Designing an antibody Fv against a WYL domain-containing protein

The target is a WYL domain-containing protein from Desmospora, and the sequence used here may represent just one domain of it.

Target sequence: MIDETLRQAIRQEVPVQMIYLDQKGCITQRWVRVQSISRADILVYCLHKRAYRRFKRERVLAAALEDWSFSRCGMTGSTGMIGVD

Starting Fv: VH: EVQLQESGPSLVKPSQTLSLTCSVTGDSLTSRRWSWIRKFPGNKLEYMGYIDSNGRTFYHPSLKSRISITRDTSKNQYYLQLNSVTTEDTATYYCARTGSGYWGQGTSVTVSS VL: DIVLTQSPATLSVTPGDSVSLSCRASQSTSVFLHWYQQKSHESPRLLIKYVFERASGIPSRFSGSGSGTDFTLSINSVETEDFGMYFCQQSYTGPSTFGGGTKLEIK

Predicted starting complex, target first:
């Protein structure tokens, strides 16, 4: 599910909203362009930070593609946001 | 290099269906999202909708009852159908690869009796 | 729908001037705010995507800034080729919408 969303983001060249559990135990969210997916990590470009970062795949809690068409309320009212796990 | 070219009639009568074709070279329809955008007289732009790499479509809500975007991946073409047109549909129609700088040159369509 | 209001409607400048074009959204667009240039009888040309990122081949005199609802396109040292229409577009909330445009013209 999450992996397919990340691969689709690469194929379509569209950003993903990524919900991530950081090392401090905080749930964070950010918009990223996914560059590559490896076994343990993902390499992304963070749109707000304007920087490349590497995130651990196991810490990605949810992912949703950018959706220009409709706003869908999920967790925080983000467009195209998938449901809460 | 990616190129897009619109084709279709320049004049359509009210109540008829507007049908346009976008021919794409230099990229595959199944690798991106592909859009239709129109520009009205007076420089107002409207995003009409797109078809994604999986063939799913999105339409502007005001057009949803009369718009259809389809594709033929074997011809590398995608299409706009707009039913029941009125003079308010007179515009220049563009096809574009979504989120990119690749736009067709545009085709002017007049809806007139 | 998110309404994008561009100001000023017309901006008259001399080549070499530096200018800022405003785009204001009726509600947050996050980073999903893009800028286009359109010259007479041409297709729109993508300048800036995601507020800050110049599109391929766009000169460094173009830059974007802002966040949330308030966005700016800056042109440092306007060149004669820069005159034309400028539009902002949001892609955060469906339907995607465009601003009404700013005409950049020679003084």
């Amino acid at each position: 599910m999450i992996d397919e969303t990340l691969r689709q983001a690469i194929r379509q060249e569209v950003p993903v909203q990524m919900i991530y559990l950081d090392q401090k135990g905080c749930i964070t969210q950010r918009w990223v362009r996914v560059q590559s997916i490896s076994r343990a990590d993902i390499l992304v470009y963070c749109l707000h930070k304007r920087a490349y970062r590497r995130f651990k795949r196991e810490r990605v809690l949810a992912a949703a593609l950018e959706d220009w068409s409709f706003s869908r309320c999920g967790m925080t009212g983000s467009t195209g946001m998938i449901g809460v796990d | 290099e990616v190129q897009l070219q619109e084709s279709g009639p320049s004049l359509v009568k009210p109540s008829q269906t507007l049908s346009l074709t976008c021919s794409v070279t230099g990229d595959s329809l199944t690798s991106r999202r592909w859009s239709w955008i129109r520009k009205f007289p007076g420089n107002k732009l409207e995003y009409m909708g797109y078809i994604d790499s999986n063939g799913r479509t999105f339409y502007h809500p005001s057009l949803k009852s009369r718009i259809s975007i389809t594709r033929d991946t074997s011809k590398n073409q995608y299409y706009l159908q707009l039913n029941s047109v009125t003079t308010e549909d007179t515009a220049t129609y563009y096809c574009a690869r979504t989120g990119s700088g690749y736009w067709g040159q545009g085709t002017s369509v007049t809806v007139s009796s | 729908d998110i309404v994008l209001t561009q100001s000023p409607a017309t901006l008259s400048v001399t080549p070499g001037d530096s200018v800022s074009l405003s785009c204001r959204a009726s509600q947050s667009t996050s980073v999903f705010l893009h800028w286009y240039q359109q010259k007479s009888h041409e297709s729109p040309r993508l300048l800036i995507k995601y507020v800050f990122e110049r599109a391929s081949g766009i000169p460094s005199r173009f830059s974007g800034s802002g966040s949330g609802t308030d966005f700016t396109l800056s042109i440092n040292s306007v060149e004669t080729e820069d005159f034309g229409m400028y539009f902002c577009q949001q892609s955060y909330t469906g339907p995607s919408t465009f601003g009404g445009g700013t005409k950049l013209e020679i003084k």

The site spans a helix carrying Q12, the adjoining E13 and P15, strands bearing W31, R33 and R50, and loops containing L47, H48 and E66 through S69. At the start, VH meets Q12 and E13, VL covers P15, W31, L47 and R50, and both reach W68.

Binder residues are marked VH or VL, and unmarked residues belong to the target. Numbering runs sequentially along each chain, without an antibody numbering scheme. All complexes here are computed models, and all binding outcomes are predictions drawn from them, not measurements. Each step modifies the best design so far and is compared with it.

1. We begin with VL Y92I in CDR-L3, and the predicted effect is neutral. Tyrosine hydrogen-bonds to T79 through its backbone, while isoleucine makes a backbone bond with S78. Neither bond needs the ring, which may explain the tolerance. The starting design stays.

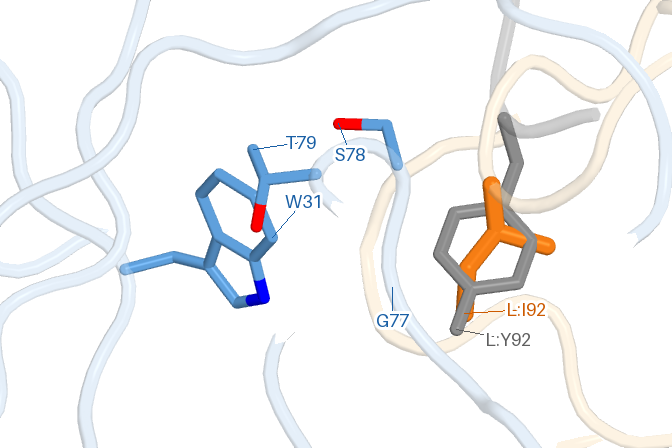
VL Y92I near target W31, G77, S78 and T79, with the old side chain gray, the new one orange and target residues blue. In every panel, a dashed line is a polar contact in that particular model; the text goes by what most predictions agree on, which may be fewer bonds.

2. VL S30D and VL F32L, both in CDR-L1, have a large positive predicted effect. Serine only grazes W31 and H48, whereas aspartate packs against W31 and hydrogen-bonds to H48. Leucine keeps phenylalanine's contact with W31 but gives up P15 and E66, and VL Y50 gains a hydrogen bond to E66. The smaller side chain may let its neighbors settle closer, though the mutations cannot be credited separately. Both are carried forward.

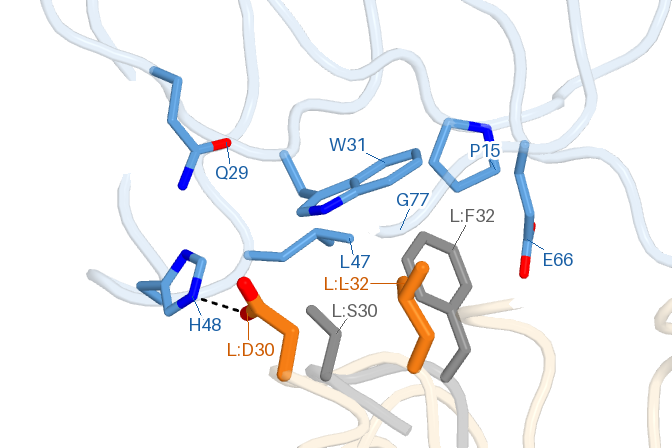
VL S30D and F32L with target P15, W31, H48 and E66.

3. For VH Y59F, VL Y50H and VL Q89S, the predicted effect is strongly negative. VH 59 is peripheral with either ring. In CDR-L2, the shorter histidine still covers P15 and L47 but loses tyrosine's hold on E66, and serine in CDR-L3 lacks glutamine's packing against W68. Either loss could matter, and the set is dropped.

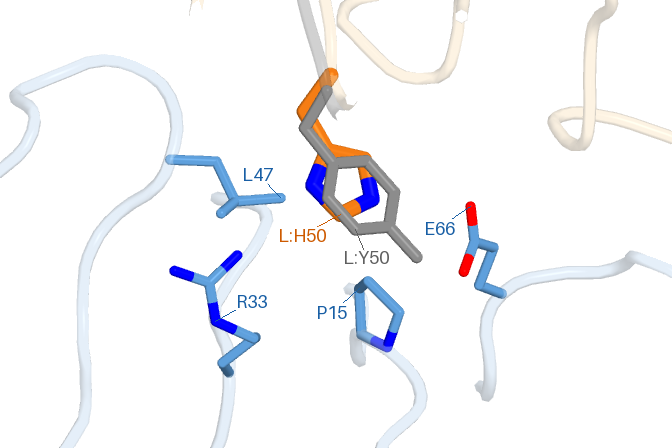
VL Y50H with target P15, L47 and E66.

4. Combining VH F58K, VL L32D and VL Y92W gives a large negative predicted effect. The modeled pose is too uncertain to read new contacts from. Previously, VH F58 lay against F70, VL L32 rested on W31 and VL Y92 brushed it. Replacing hydrophobic packing with charged groups is a plausible cost. None is kept.

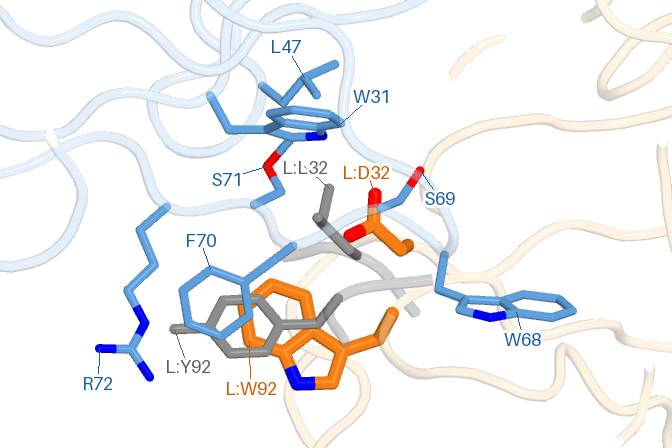
VL L32D and Y92W near target W31, W68, S69 and F70.

5. With VH R56T, VH F58S and VL H34F, the predicted effect is negative. In CDR-H2, threonine loses a faint contact with Q8, and serine trades packing on F70 for hydrogen bonds to D67 and S69. VL 34 meets W68 either way. Elsewhere, the bonds from VH R33 to Q12 and VL Y50 to E66 disappear, so the new polar contacts apparently fail to compensate. The set is discarded.

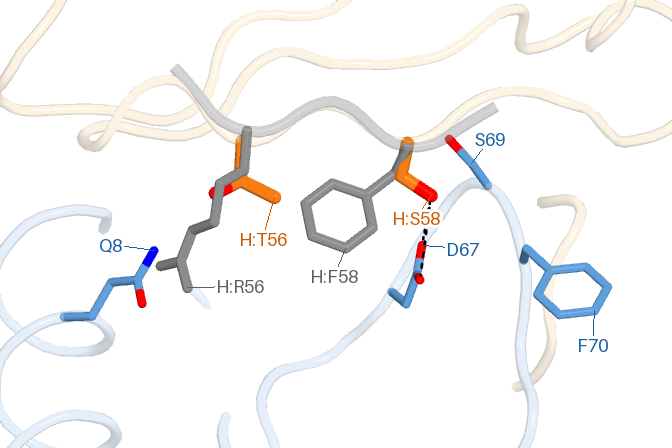
VH R56T and F58S with target Q8, D67, S69 and F70.

6. VL F52Y, in CDR-L2, leaves predicted binding essentially unchanged. Both rings lie against R50, as aromatic faces often do with arginine, and the hydroxyl adds no evident contact. Phenylalanine stays.

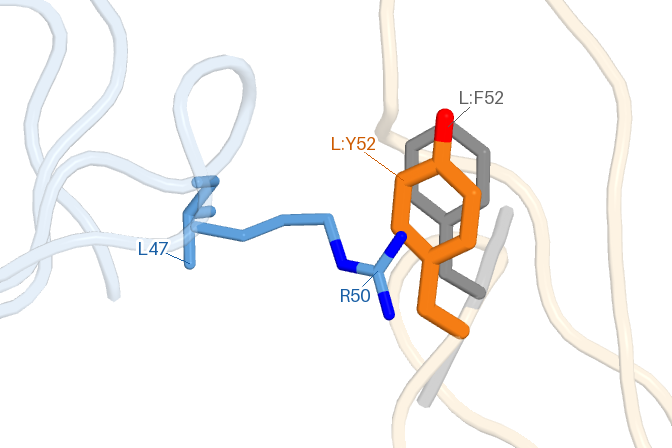
VL F52Y beside target L47 and R50.

7. The predicted effect of VH Y50W with VL G94A is negative. In CDR-H2, tryptophan packs against D67 and W68 but lacks tyrosine's hydrogen bond to D67. Alanine, like glycine, makes only marginal contact. The pose shifts, perhaps to fit the larger ring, and VH T98 and VL H34 come off W68. Neither mutation is retained.

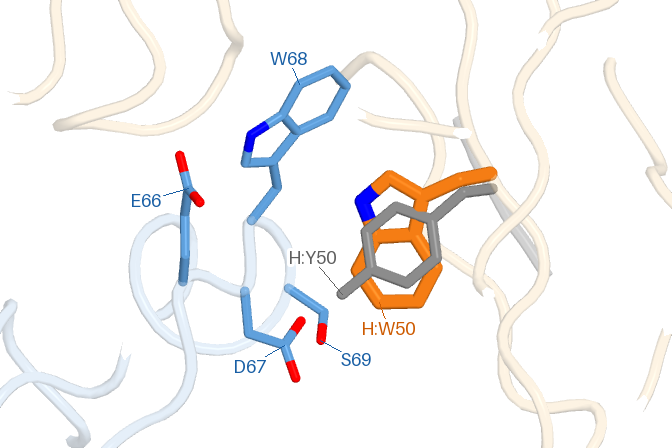
VH Y50W with target D67, W68 and S69.

8. Together, VH G99S, VL F52Y and VL G94R have a positive predicted effect. Serine in CDR-H3 remains peripheral, and tyrosine still lies against R50. In CDR-L3, where glycine barely reached the target, arginine packs along D67 and W68 and hydrogen-bonds to the D67 backbone. The pose shifts, giving VH R33 a salt bridge to D67 while VH Y47 and VH T98 leave W68. VL R94 looks the likeliest contributor, since it suits an acidic, aromatic loop, but it is not tested alone. All three are carried forward.

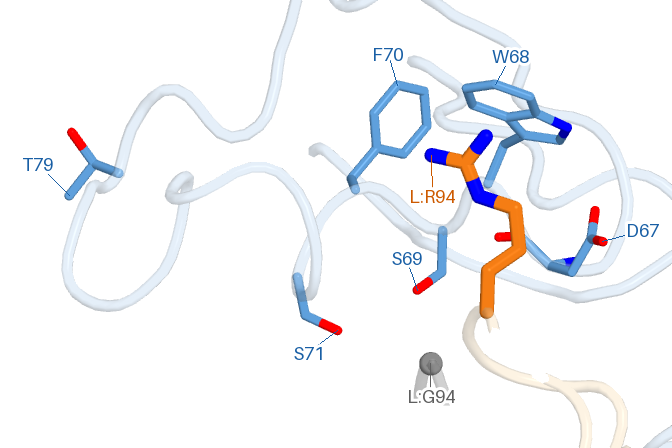
VL G94R with target D67, W68, S69 and F70.

9. For VH S53D, in CDR-H2, the predicted effect is positive. Serine already touches R11 and hydrogen-bonds to Q12. Aspartate preserves both, packs against Q12 and adds a salt bridge to R11. Some polar contacts with D67 are lost elsewhere, so matching the helix's positive charge seems to outweigh them. This becomes the best design so far.

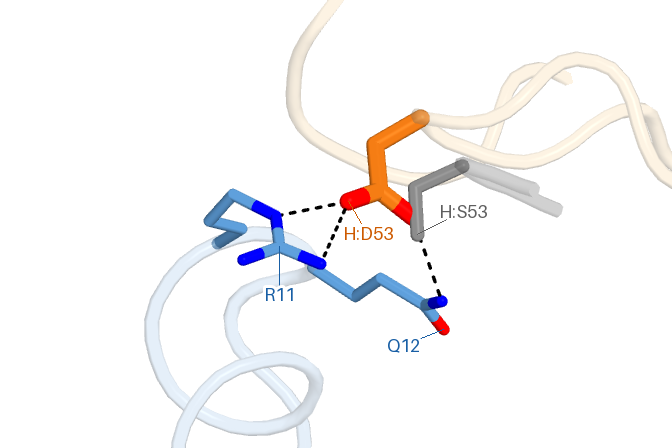
VH S53D with target R11 and Q12.

10. VH R33E and VH R97T produce a strongly negative predicted effect. In CDR-H1, VH R33 had linked Q12, V14 and the E66 backbone. Glutamate loses these contacts and puts a negative charge near D67. Threonine removes only a glancing contact with E13. The pose shifts and VH R32 loses R11 and E13, making charge repulsion a reasonable suspect. Both arginines stay.

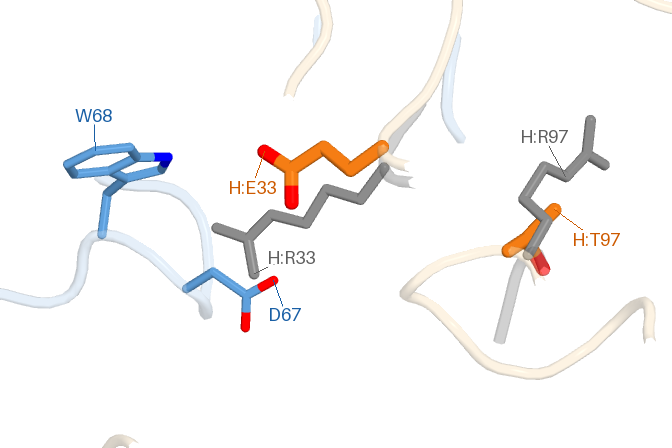
VH R33E and R97T near target D67 and W68, with the old binder laid onto the new pose.

11. VL V31W paired with VL Y52L has a negative predicted effect. Tryptophan packs against L47 and H48 just as valine did, and leucine still meets R50. VL Y50 loses its packing on E66, but other contacts form, so the contacts do not clearly explain the result. The pair is set aside.

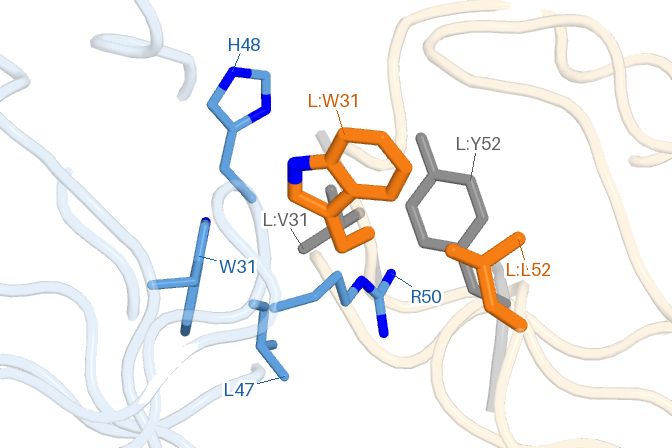
VL V31W and Y52L with target W31, L47, H48 and R50.

12. With VL S28I and VL Y52G, the predicted effect is large and negative. Serine in CDR-L1 only skimmed G77, and isoleucine finds no steady partner. Glycine removes the ring that covered R50, probably the greater cost. VH R33 also loses its bond to the E66 backbone, and salt bridges gained elsewhere do not rescue the design. Neither mutation is kept.

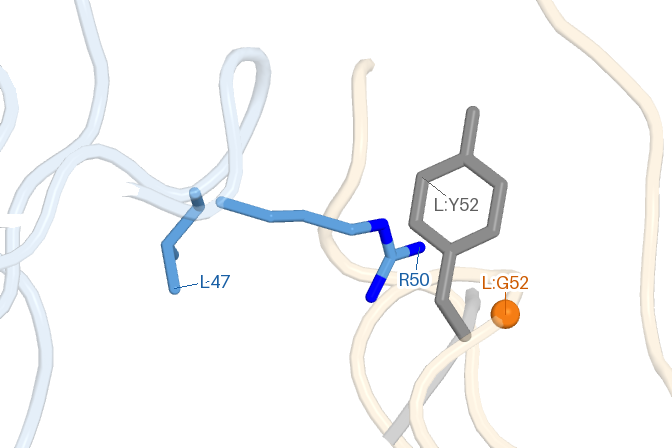
VL Y52G beside target L47 and R50.

13. Next come VH S99R, VL E53D and VL R94K, whose predicted effect is negative. The previously peripheral VH 99 gains a salt bridge to E66, and VL 53 keeps its bridge to target R33. Lysine still packs along D67 and W68 but lacks the backbone bond VL R94 made with D67. VL D30 also slips off W31, and VL Y50 loses packing on E66. Preserving charge may not preserve fit. The set is dropped.

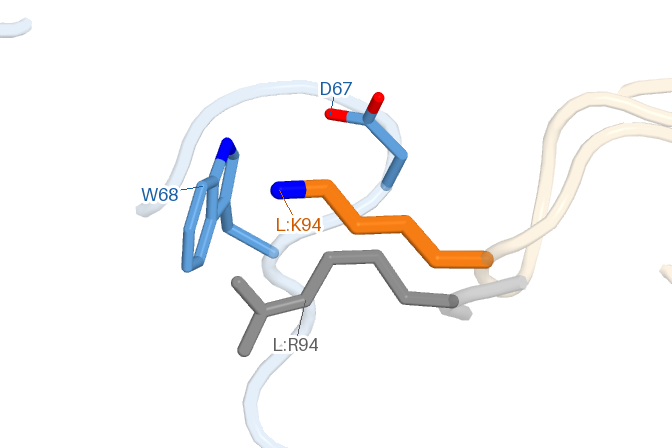
VL R94K with target D67 and W68.

14. The predicted effect of VH N54D, VL Y52Q and VL Y92S is strongly negative. Unlike the loosely engaged asparagine, aspartate bonds to Q8 and R11, but it also approaches the like-charged E4. Glutamine hydrogen-bonds to R50 in place of an aromatic ring. Serine surrenders the packing that VL Y92 now makes with W31, S69 and S71, and CDR-L3 loses backbone bonds to D67. Position 92 may matter more in this pose than in step 1. None is retained.

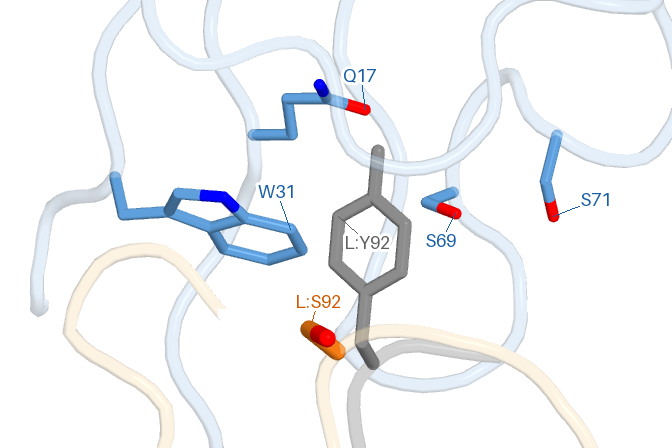
VL Y92S with target W31, S69 and S71.

15. VH R33N, VH Y50L and VH D53L have a large negative predicted effect. Asparagine bonds to D67 but loses arginine's reach to Q12, V14 and E66. Leucine at VH 50 cannot make tyrosine's hydrogen bond to W68, and leucine at VH 53 forfeits the polar contacts with R11 and Q12. The pose shifts and VH R32 leaves E13, suggesting that this polar network positions VH. The set is discarded.

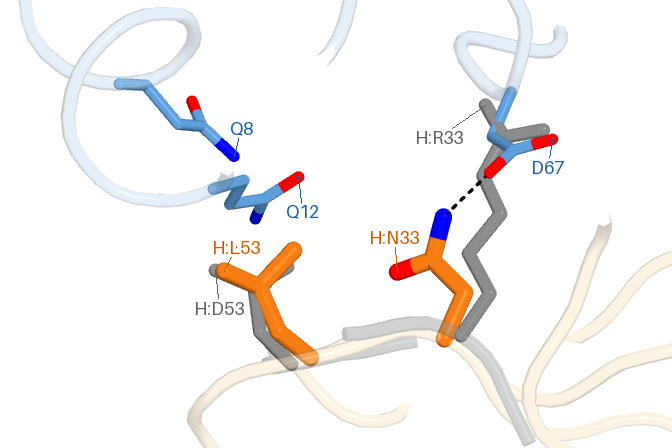
VH R33N and D53L near target Q8, Q12 and D67, with the old binder laid onto the new pose.

The best design overall comes from step 9 and carries VH S53D and G99S with VL S30D, F32L, F52Y and G94R. Its predicted binding is far better than that of the starting design, and its interface is modeled with confidence.

Final Fv: VH: EVQLQESGPSLVKPSQTLSLTCSVTGDSLTSRRWSWIRKFPGNKLEYMGYIDDNGRTFYHPSLKSRISITRDTSKNQYYLQLNSVTTEDTATYYCARTSSGYWGQGTSVTVSS VL: DIVLTQSPATLSVTPGDSVSLSCRASQSTDVLLHWYQQKSHESPRLLIKYVYERASGIPSRFSGSGSGTDFTLSINSVETEDFGMYFCQQSYTRPSTFGGGTKLEIK

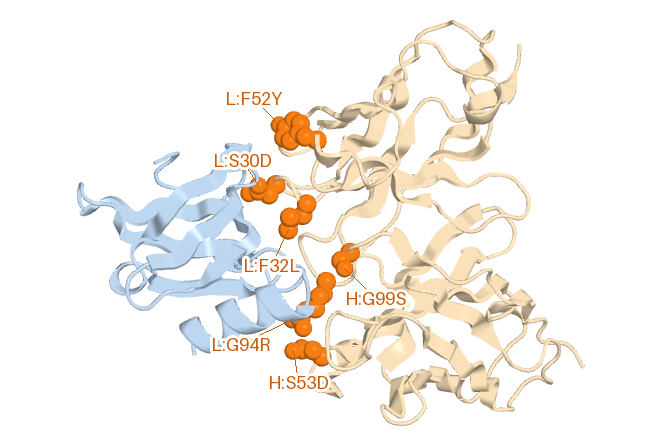
The final complex, with the target pale blue, the binder pale orange and side chains that differ from the start shown as orange spheres.

What does this target want? At the helix, the predictions favor matched charges and hydrogen bonds: aspartate at VH 53 for R11 and Q12, supported by VH D52, and arginines at VH 32 for E13 and VH 33 for Q12 and the E66 backbone. Around W31, L47 and H48, they favor aspartate at VL 30 beside modest hydrophobic side chains, VL V31 and VL L32. R50 suits an aromatic ring at VL 52, and target R33 an acid at VL 53. The loop from E66 to S69 is held by tyrosines at VH 50, VL 50 and VL 92, serine at VL 91 and arginine at VL 94.

The predictions disfavor an acid at VH 33 near D67, charge in place of the leucine against W31, loss of the ring over R50, and trading established packing for extra polar contacts. Only VH S53D improves the prediction as a lone mutation, so most of these preferences are inferred from combinations.